Antibody variants against a Chitinophaga AraC-family regulator

The target is an AraC-family transcriptional regulator from Chitinophaga, possibly a single domain of it. The site is mostly helical, with a few loop residues, and the binder is an antibody Fv.

Target sequence: MPVKKTSQDTIRSVGAYIAAHPERRFTIVELSLHFHIRTTALKAAFKAEFGVTIHQYHLQVSMQKARQHLEAGQQVKETALQFGYRHIGNFSRAFKKVHNTPPEAHKQ

Starting design: VH: EVKLVESEGGLVQPGSSMKFSCTASGFTFSNNRMAWVRQVPGKGLEWVANINPDSSSIDYLDSLKSRFIISRDNAKNILYLQMSSLKSEDTATYYCARRWFPILLDYWGQGTTLTVSS VL: DIVMTQSQKFMSTSVGDRVSVTCKASQNILKYLAWYQQKPGQSPKALIYSADLRDSGVPDRFTGSGSGTDFTLTINNVQSEDLAYFCQQYSSRKLTFGGGTKLEIK

Here is the predicted structure of the unmutated complex.
Amino acid sequence: MPVKKTSQDTIRSVGAYIAAHPERRFTIVELSLHFHIRTTALKAAFKAEFGVTIHQYHLQVSMQKARQHLEAGQQVKETALQFGYRHIGNFSRAFKKVHNTPPEAHKQ
Amino acid sequence: EVKLVESEGGLVQPGSSMKFSCTASGFTFSNNRMAWVRQVPGKGLEWVANINPDSSSIDYLDSLKSRFIISRDNAKNILYLQMSSLKSEDTATYYCARRWFPILLDYWGQGTTLTVSS
Amino acid sequence: DIVMTQSQKFMSTSVGDRVSVTCKASQNILKYLAWYQQKPGQSPKALIYSADLRDSGVPDRFTGSGSGTDFTLTINNVQSEDLAYFCQQYSSRKLTFGGGTKLEIK
């Protein structure tokens, strides 16, 4: 059984790592290998610590950064591509899920 | 726009119970971790409780966990705080807040005041 | 539990000044620190998250810095309002606030 303190330190590092790379896509397997935690344990501990799934956490991090780019004047299509969305419609849905407004509402 | 509206506060006697609600709009409430924070007059902010989206993880300030219950109704977009055995030190302005990830309370309600006095 | 200390409770300053509000954590909190502004009679407003990232819509005259245990909010071009500033940490699913720093503007 993992020591509770050690497990929390590792999971907090996972959260910080994801937050430091808002434009990057992560798989659970990549994070599992990078932090030396089994995928099932990683998912469970992450949700226990942060209250959301890893995918939900990453979505919020990426869409917050995307919003900042839009407010700084970056075009919606360019921003979508920067965050790995090939289709602007998919980006718009992801953005609305987090911000409940379309990306166009945040342009300068 | 994100909007959080707390229910009306009040003046109650010590030992009483009270329940606050917070109605959320402008975001997908069921996907977001929520919190209650209180501000005692003349003092700083004090975190009261957290609840995750599916209510499977709930955290309280240690001194309050025997008397306070946080809950949520995701179908109605309402966050609740049930308070029992109220004491004079529970007198405060209570804020409903949305967690933007683990470290930021990015939206706050305008607050509701509880006064516990005989 | 982690204690957040804002050693200066009051700071006197003038419009246009540059001030630094400090916050010290009793243990290493990495960059899990946020800053809030509160005007009298209003709810807190988020300024900074992850120690040095501005929330959307926050003016660039607010700058956060630090990691580990020592954190600073730098405010350039101080405005003419009475304002309080609070730091907040997150650890082990719990949140702890500093005691606050109130700017008193001449």

Residues are numbered sequentially along each chain, not by an antibody convention. Every structure here, like every gain, loss or tie, is estimated by computation rather than measured. Each candidate makes one swap in the best design so far and is compared with it, and only improvements are carried forward.

1. What happens when light Arg93, in CDR-L3, changes to His? Result: Predicted binding is much weaker. The arginine lies against target Glu49, whereas the histidine candidate has no reliable pose. A long, positive side chain probably suits this acidic neighbor better than a ring does.

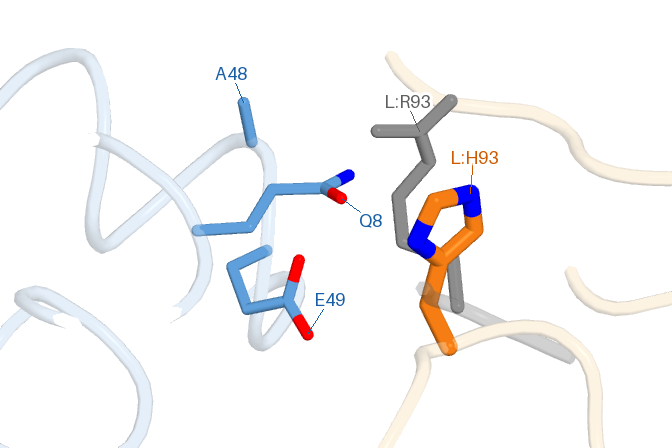
Light Arg93 to His, overlaid on the earlier pose, with the old side chain gray, the new one orange, and target Gln8, Ala48 and Glu49 blue. These views use one predicted model apiece and draw its polar contacts as dashes; some don't hold up in repeat predictions, and the text doesn't count them.

2. How does heavy Asp54 to Ser, in CDR-H2, fare? Result: The swap is expected to reduce affinity sharply. The aspartate has no lasting contact with the target, yet with serine the antibody cannot be placed with confidence. The contacts do not explain this loss.

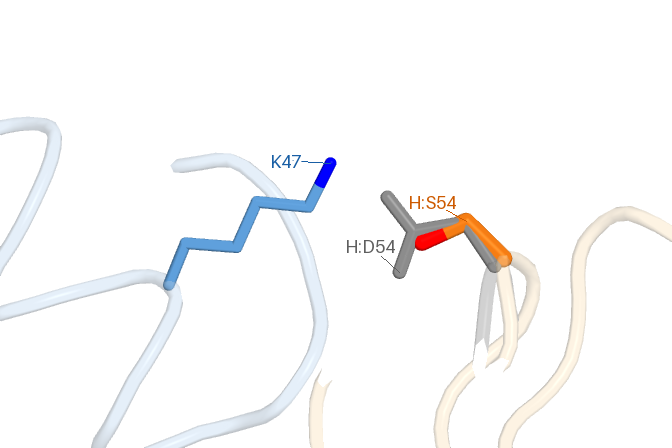
Heavy Asp54 to Ser, overlaid on the earlier pose, with target Lys47.

3. What does light Tyr32 to Leu do in CDR-L1? Result: Predicted binding becomes far weaker. The tyrosine hydrogen-bonds to the backbone of target Arg12 and Ala16 and rests against those residues and Phe50. Leucine yields no dependable pose, plausibly because it lacks both ring and hydroxyl.

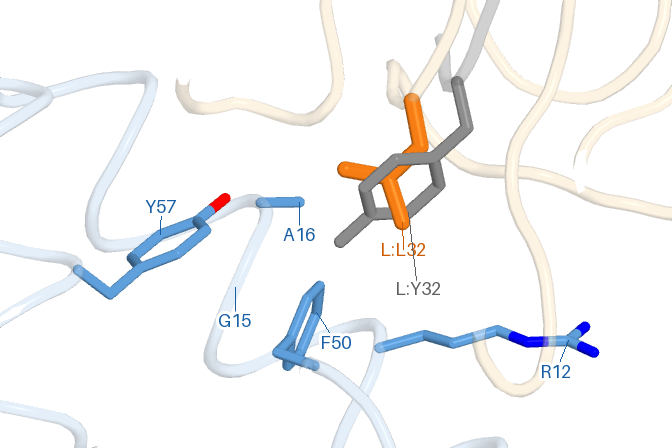
Light Tyr32 to Leu, with target Arg12, Gly15, Ala16, Phe50 and Tyr57.

4. What follows from light Leu53 to Asn, in CDR-L2? Result: Predicted binding is stronger, and the swap is kept. Leucine makes no consistent contact, while asparagine just grazes target Lys65; elsewhere, heavy Arg33 comes to rest against target Gly51. A polar amide may suit the lysine's surroundings better, though so faint a contact explains little.

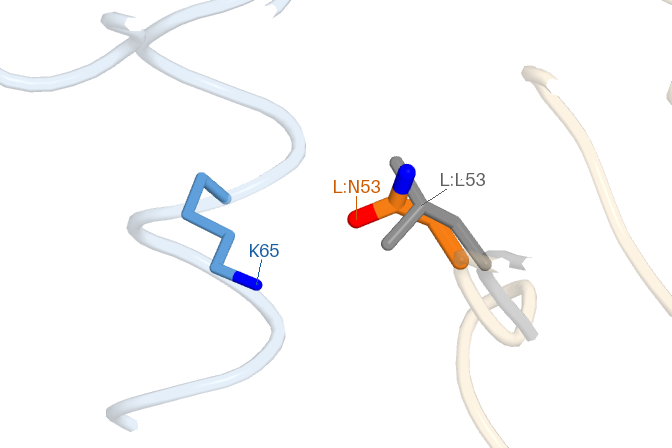
Light Leu53 to Asn, with target Lys65.

5. How does the design respond to light Tyr90 to Phe, in CDR-L3? Result: This swap is expected to enhance affinity and is carried forward. The residue still sits against target Phe50 and bonds through its own backbone to target Arg12, but gives up a hydrogen bond to the backbone of target Glu49. Light Ser91 gains a hydrogen bond to target Gln8, while heavy Gly26 loses its backbone bond to target Asn100 and light Tyr32 its packing against target Ala16. The ring appears to matter more than the hydroxyl here.

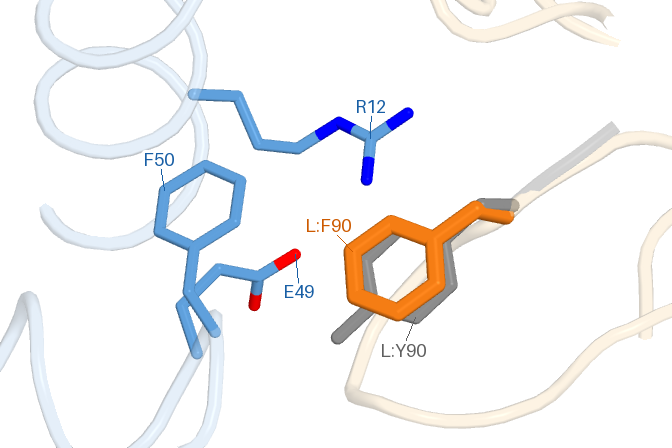
Light Tyr90 to Phe, with target Arg12, Glu49 and Phe50.

6. What is the effect of light Tyr32 to Trp? Result: Much weaker binding is predicted. Tyrosine bonds to the backbone of target Arg12 and Ala16 and leans on target Arg12 and Phe50; tryptophan leaves the pose uncertain. Since leucine also fares badly, the position seems to need tyrosine's particular shape and hydroxyl.

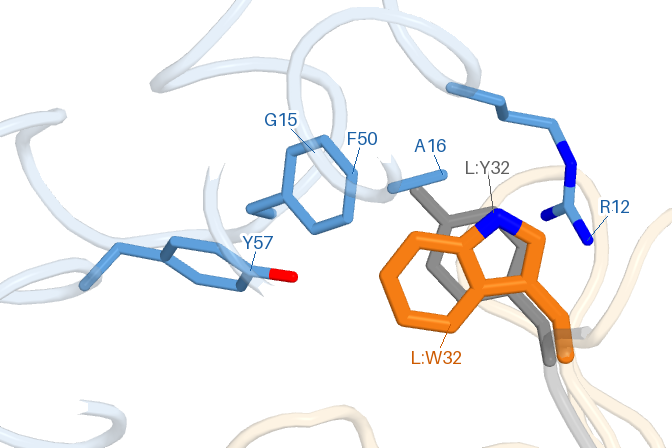
Light Tyr32 to Trp, with target Arg12, Gly15, Ala16, Phe50 and Tyr57.

7. What comes of light Arg54 to His, in CDR-L2? Result: Predicted binding is about the same, so arginine stays. Either residue hydrogen-bonds to target Gln68 through its own backbone, which probably explains why the side chain matters little.

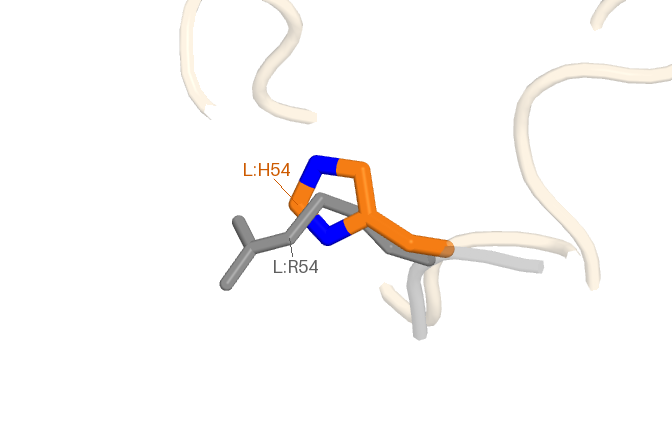
Light Arg54 to His, with no target residue near enough to be drawn.

8. How does light Ser91 to Ile, in CDR-L3, turn out? Result: It is expected to reduce affinity greatly. Serine hydrogen-bonds to target Gln8 and Arg12, and no convincing pose emerges with isoleucine. A branched hydrocarbon side chain cannot make those bonds, a likely cause of the loss.

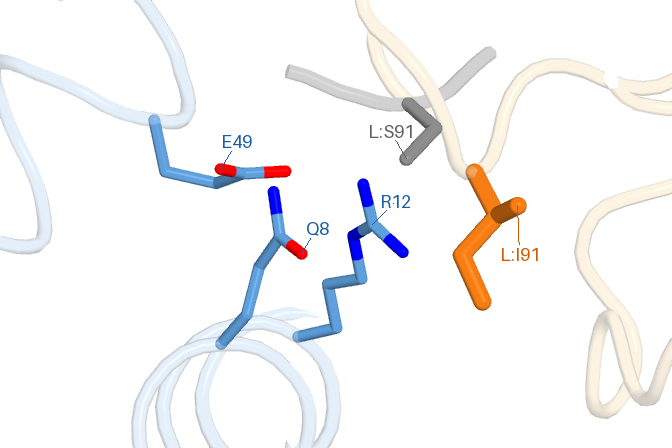
Light Ser91 to Ile, with target Gln8, Arg12 and Glu49.

9. What if light Tyr32 changes to Ile? Result: Predicted binding is far weaker. Tyrosine's bonds to the backbone of target Arg12 and Ala16, and its packing against target Arg12 and Phe50, give way to an unresolved pose. As with leucine, hydrophobic bulk alone appears insufficient.

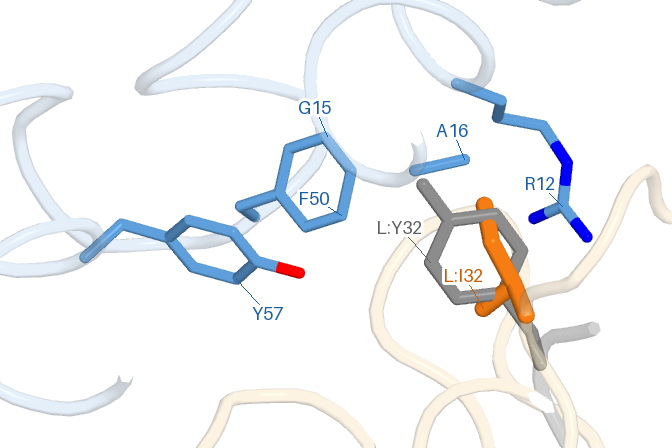
Light Tyr32 to Ile, with target Arg12, Gly15, Ala16, Phe50 and Tyr57.

10. Where does light Ile29 to Tyr, in CDR-L1, leave the design? Result: The candidate is predicted to bind much more weakly. Isoleucine only brushes target Arg12, so lost contact hardly explains why tyrosine gives no trustworthy pose. The larger ring might disturb the loop that carries light Tyr32.

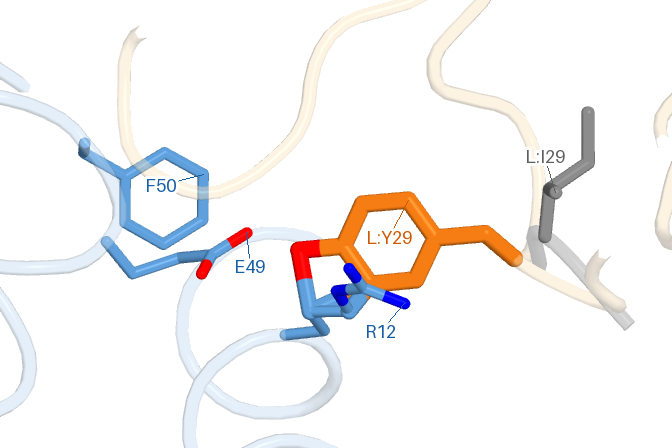
Light Ile29 to Tyr, with target Arg12, Glu49 and Phe50.

11. What does heavy Asn31 to Thr do in CDR-H1? Result: Expected affinity is essentially unchanged, and the swap is not kept. Neither residue engages the target consistently, so exchanging these small polar side chains probably leaves the interface alone.

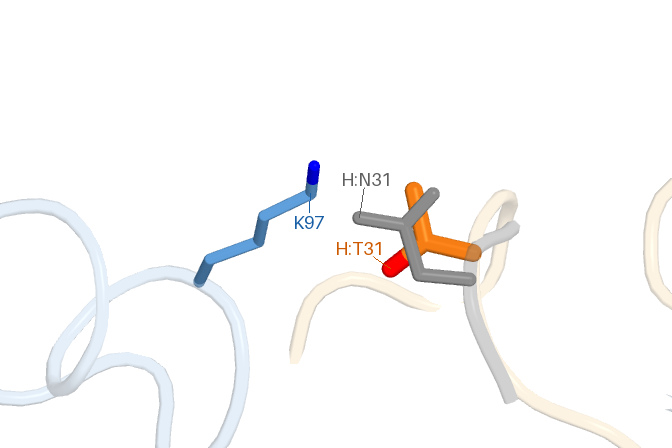
Heavy Asn31 to Thr, with target Lys97.

12. How does heavy Arg33 to Trp, also in CDR-H1, fare? Result: Stronger binding is predicted, making this the best design so far. Just before the swap, the arginine merely skims target Val52. Tryptophan lies against target Gly51 and hydrogen-bonds to its backbone. Glycine leaves the main chain accessible, which may suit a flat indole ring with an NH to donate.

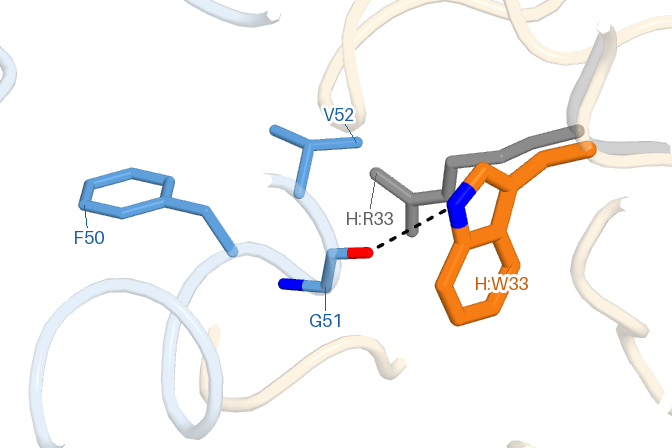
Heavy Arg33 to Trp, with target Phe50, Gly51 and Val52.

13. What happens with light Ser91 to Leu? Result: A large drop in affinity is expected. Serine hydrogen-bonds to target Gln8, whereas the leucine candidate cannot be placed reliably. Leucine branches differently from isoleucine yet fares similarly, pointing to their shared bulk or missing hydroxyl.

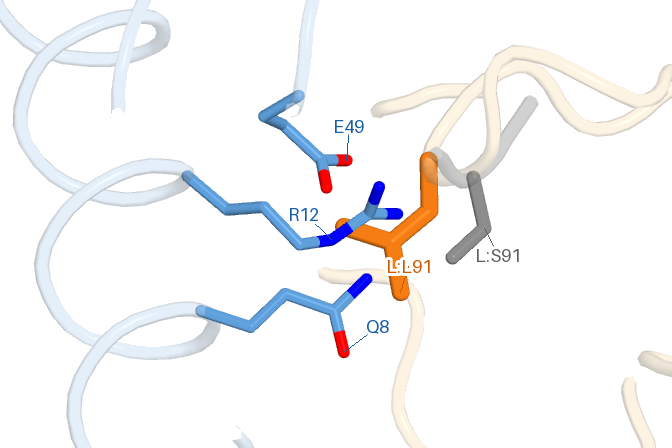
Light Ser91 to Leu, overlaid on the earlier pose, with target Gln8, Arg12 and Glu49.

14. What is the effect of light Phe90 to Leu? Result: Predicted binding weakens greatly. Phenylalanine rests on target Phe50 and bonds through its backbone to target Arg12; with leucine, the pose is in doubt. Tyrosine and phenylalanine both support this packing, suggesting that an aromatic ring is needed.

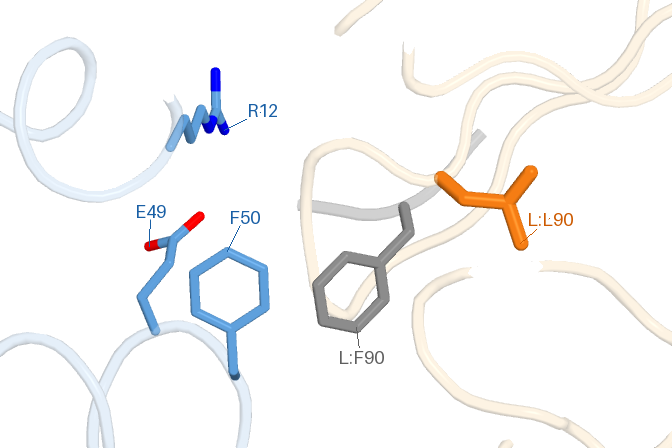
Light Phe90 to Leu, with target Arg12, Glu49 and Phe50.

15. How does light Tyr32 to Leu fare in the design as it now stands? Result: Predicted binding is again far weaker. Tyrosine still bonds to the backbone of target Arg12 and Ala16 and contacts target Phe50, and leucine again gives no secure pose. The swaps kept in the meantime apparently cannot compensate.

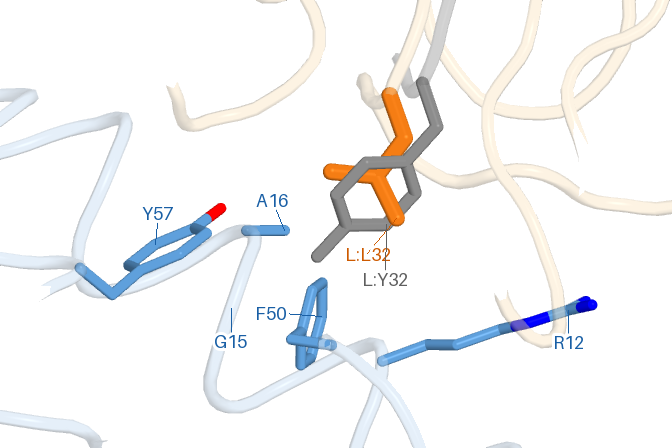
Light Tyr32 to Leu, with target Arg12, Gly15, Ala16, Phe50 and Tyr57.

16. What follows from light Ser91 to Gly? Result: The swap is expected to reduce affinity severely. It removes the hydroxyl that bonds to target Gln8 and leaves no well-defined pose. Glycine cannot crowd the site, so the missing hydroxyl is the simplest explanation shared with isoleucine and leucine.

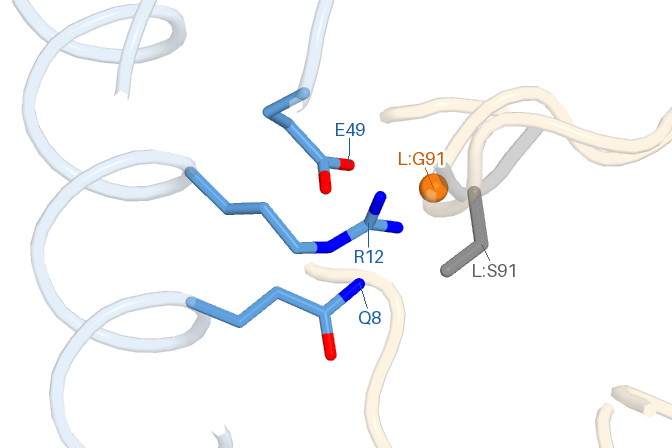
Light Ser91 to Gly, overlaid on the earlier pose, with target Gln8, Arg12 and Glu49.

17. What comes of light Ser92 to Gln, in CDR-L3? Result: Predicted binding is weaker. Serine's side chain hydrogen-bonds to target Gln8 and Glu49; glutamine keeps only the bond from its own backbone to target Glu49. Heavy Phe101 gains contact with target Phe50, apparently too little to compensate. Glutamine may be too long to meet serine's partners.

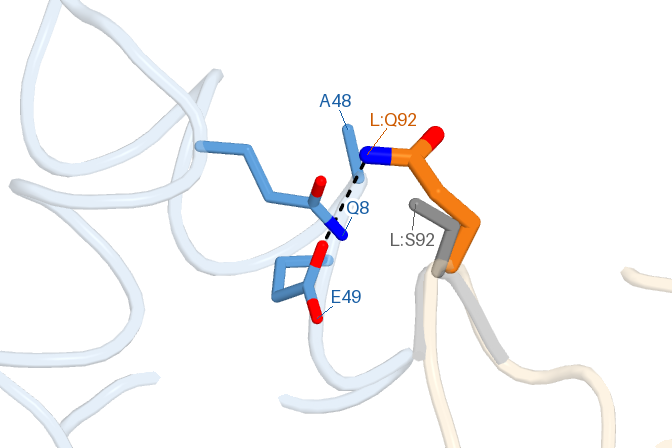
Light Ser92 to Gln, with target Gln8, Ala48 and Glu49.

18. How does the design respond to light Arg93 to Trp? Result: Far weaker binding is predicted. The arginine now hydrogen-bonds to the backbone of target Ala48, pairs backbone to backbone with target Glu49, and lies against target Gly51. Tryptophan, like histidine, gives no credible pose, suggesting that neither ring replaces arginine's flexible reach and charged tip.

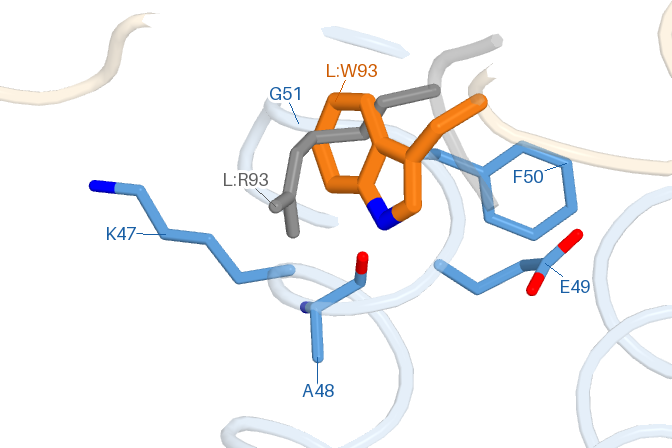
Light Arg93 to Trp, overlaid on the earlier pose, with target Lys47, Ala48, Glu49, Phe50 and Gly51.

The best design overall is candidate 12, which combines light Leu53 to Asn, light Tyr90 to Phe and heavy Arg33 to Trp. Its predicted binding is far stronger than that of the starting design, and confidence in its modelled interface is moderate.

Final design: VH: EVKLVESEGGLVQPGSSMKFSCTASGFTFSNNWMAWVRQVPGKGLEWVANINPDSSSIDYLDSLKSRFIISRDNAKNILYLQMSSLKSEDTATYYCARRWFPILLDYWGQGTTLTVSS VL: DIVMTQSQKFMSTSVGDRVSVTCKASQNILKYLAWYQQKPGQSPKALIYSADNRDSGVPDRFTGSGSGTDFTLTINNVQSEDLAYFCQQFSSRKLTFGGGTKLEIK

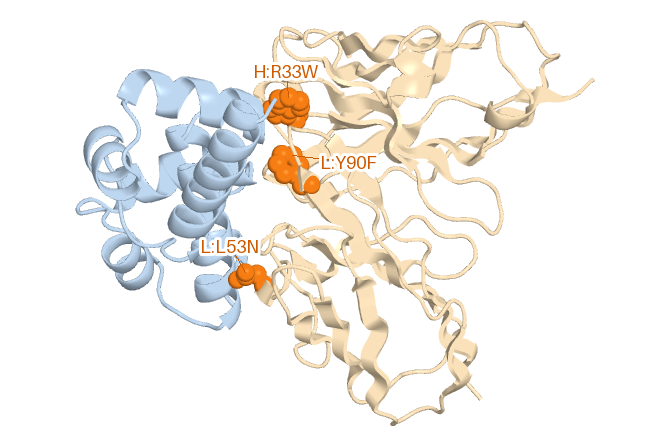
The whole final complex, with the target pale blue, the binder pale orange, and the side chains that differ from the start as orange spheres.

The predictions favor aromatic residues around target Arg12, Phe50 and Gly51: tyrosine at light 32 to pack and bond to the target backbone, phenylalanine at light 90, and tryptophan at heavy 33. Near target Gln8 and Glu49, they favor the small hydroxyl side chains of light Ser91 and Ser92, followed by the long, positive light Arg93. At the edge, they prefer asparagine to leucine at light 53.

Heavy Trp100, Phe101 and Pro102 supply further packing, across target Phe50, Tyr57, Gln60, Val61, Gln64, Val98 and His99. Light Tyr49, Asp55 and Ser56 add hydrogen bonds along target Gln64, Arg67 and Gln68. No candidate varies these positions, so their preferences remain open.

The predictions tolerate histidine at light 54 and threonine at heavy 31. They disfavor aliphatic residues or tryptophan at light 32, leucine at light 90, loss of the hydroxyl at light 91 or 92, and histidine or tryptophan at light 93. They also favor keeping light Ile29 and heavy Asp54, even though these residues make little or no contact with the target.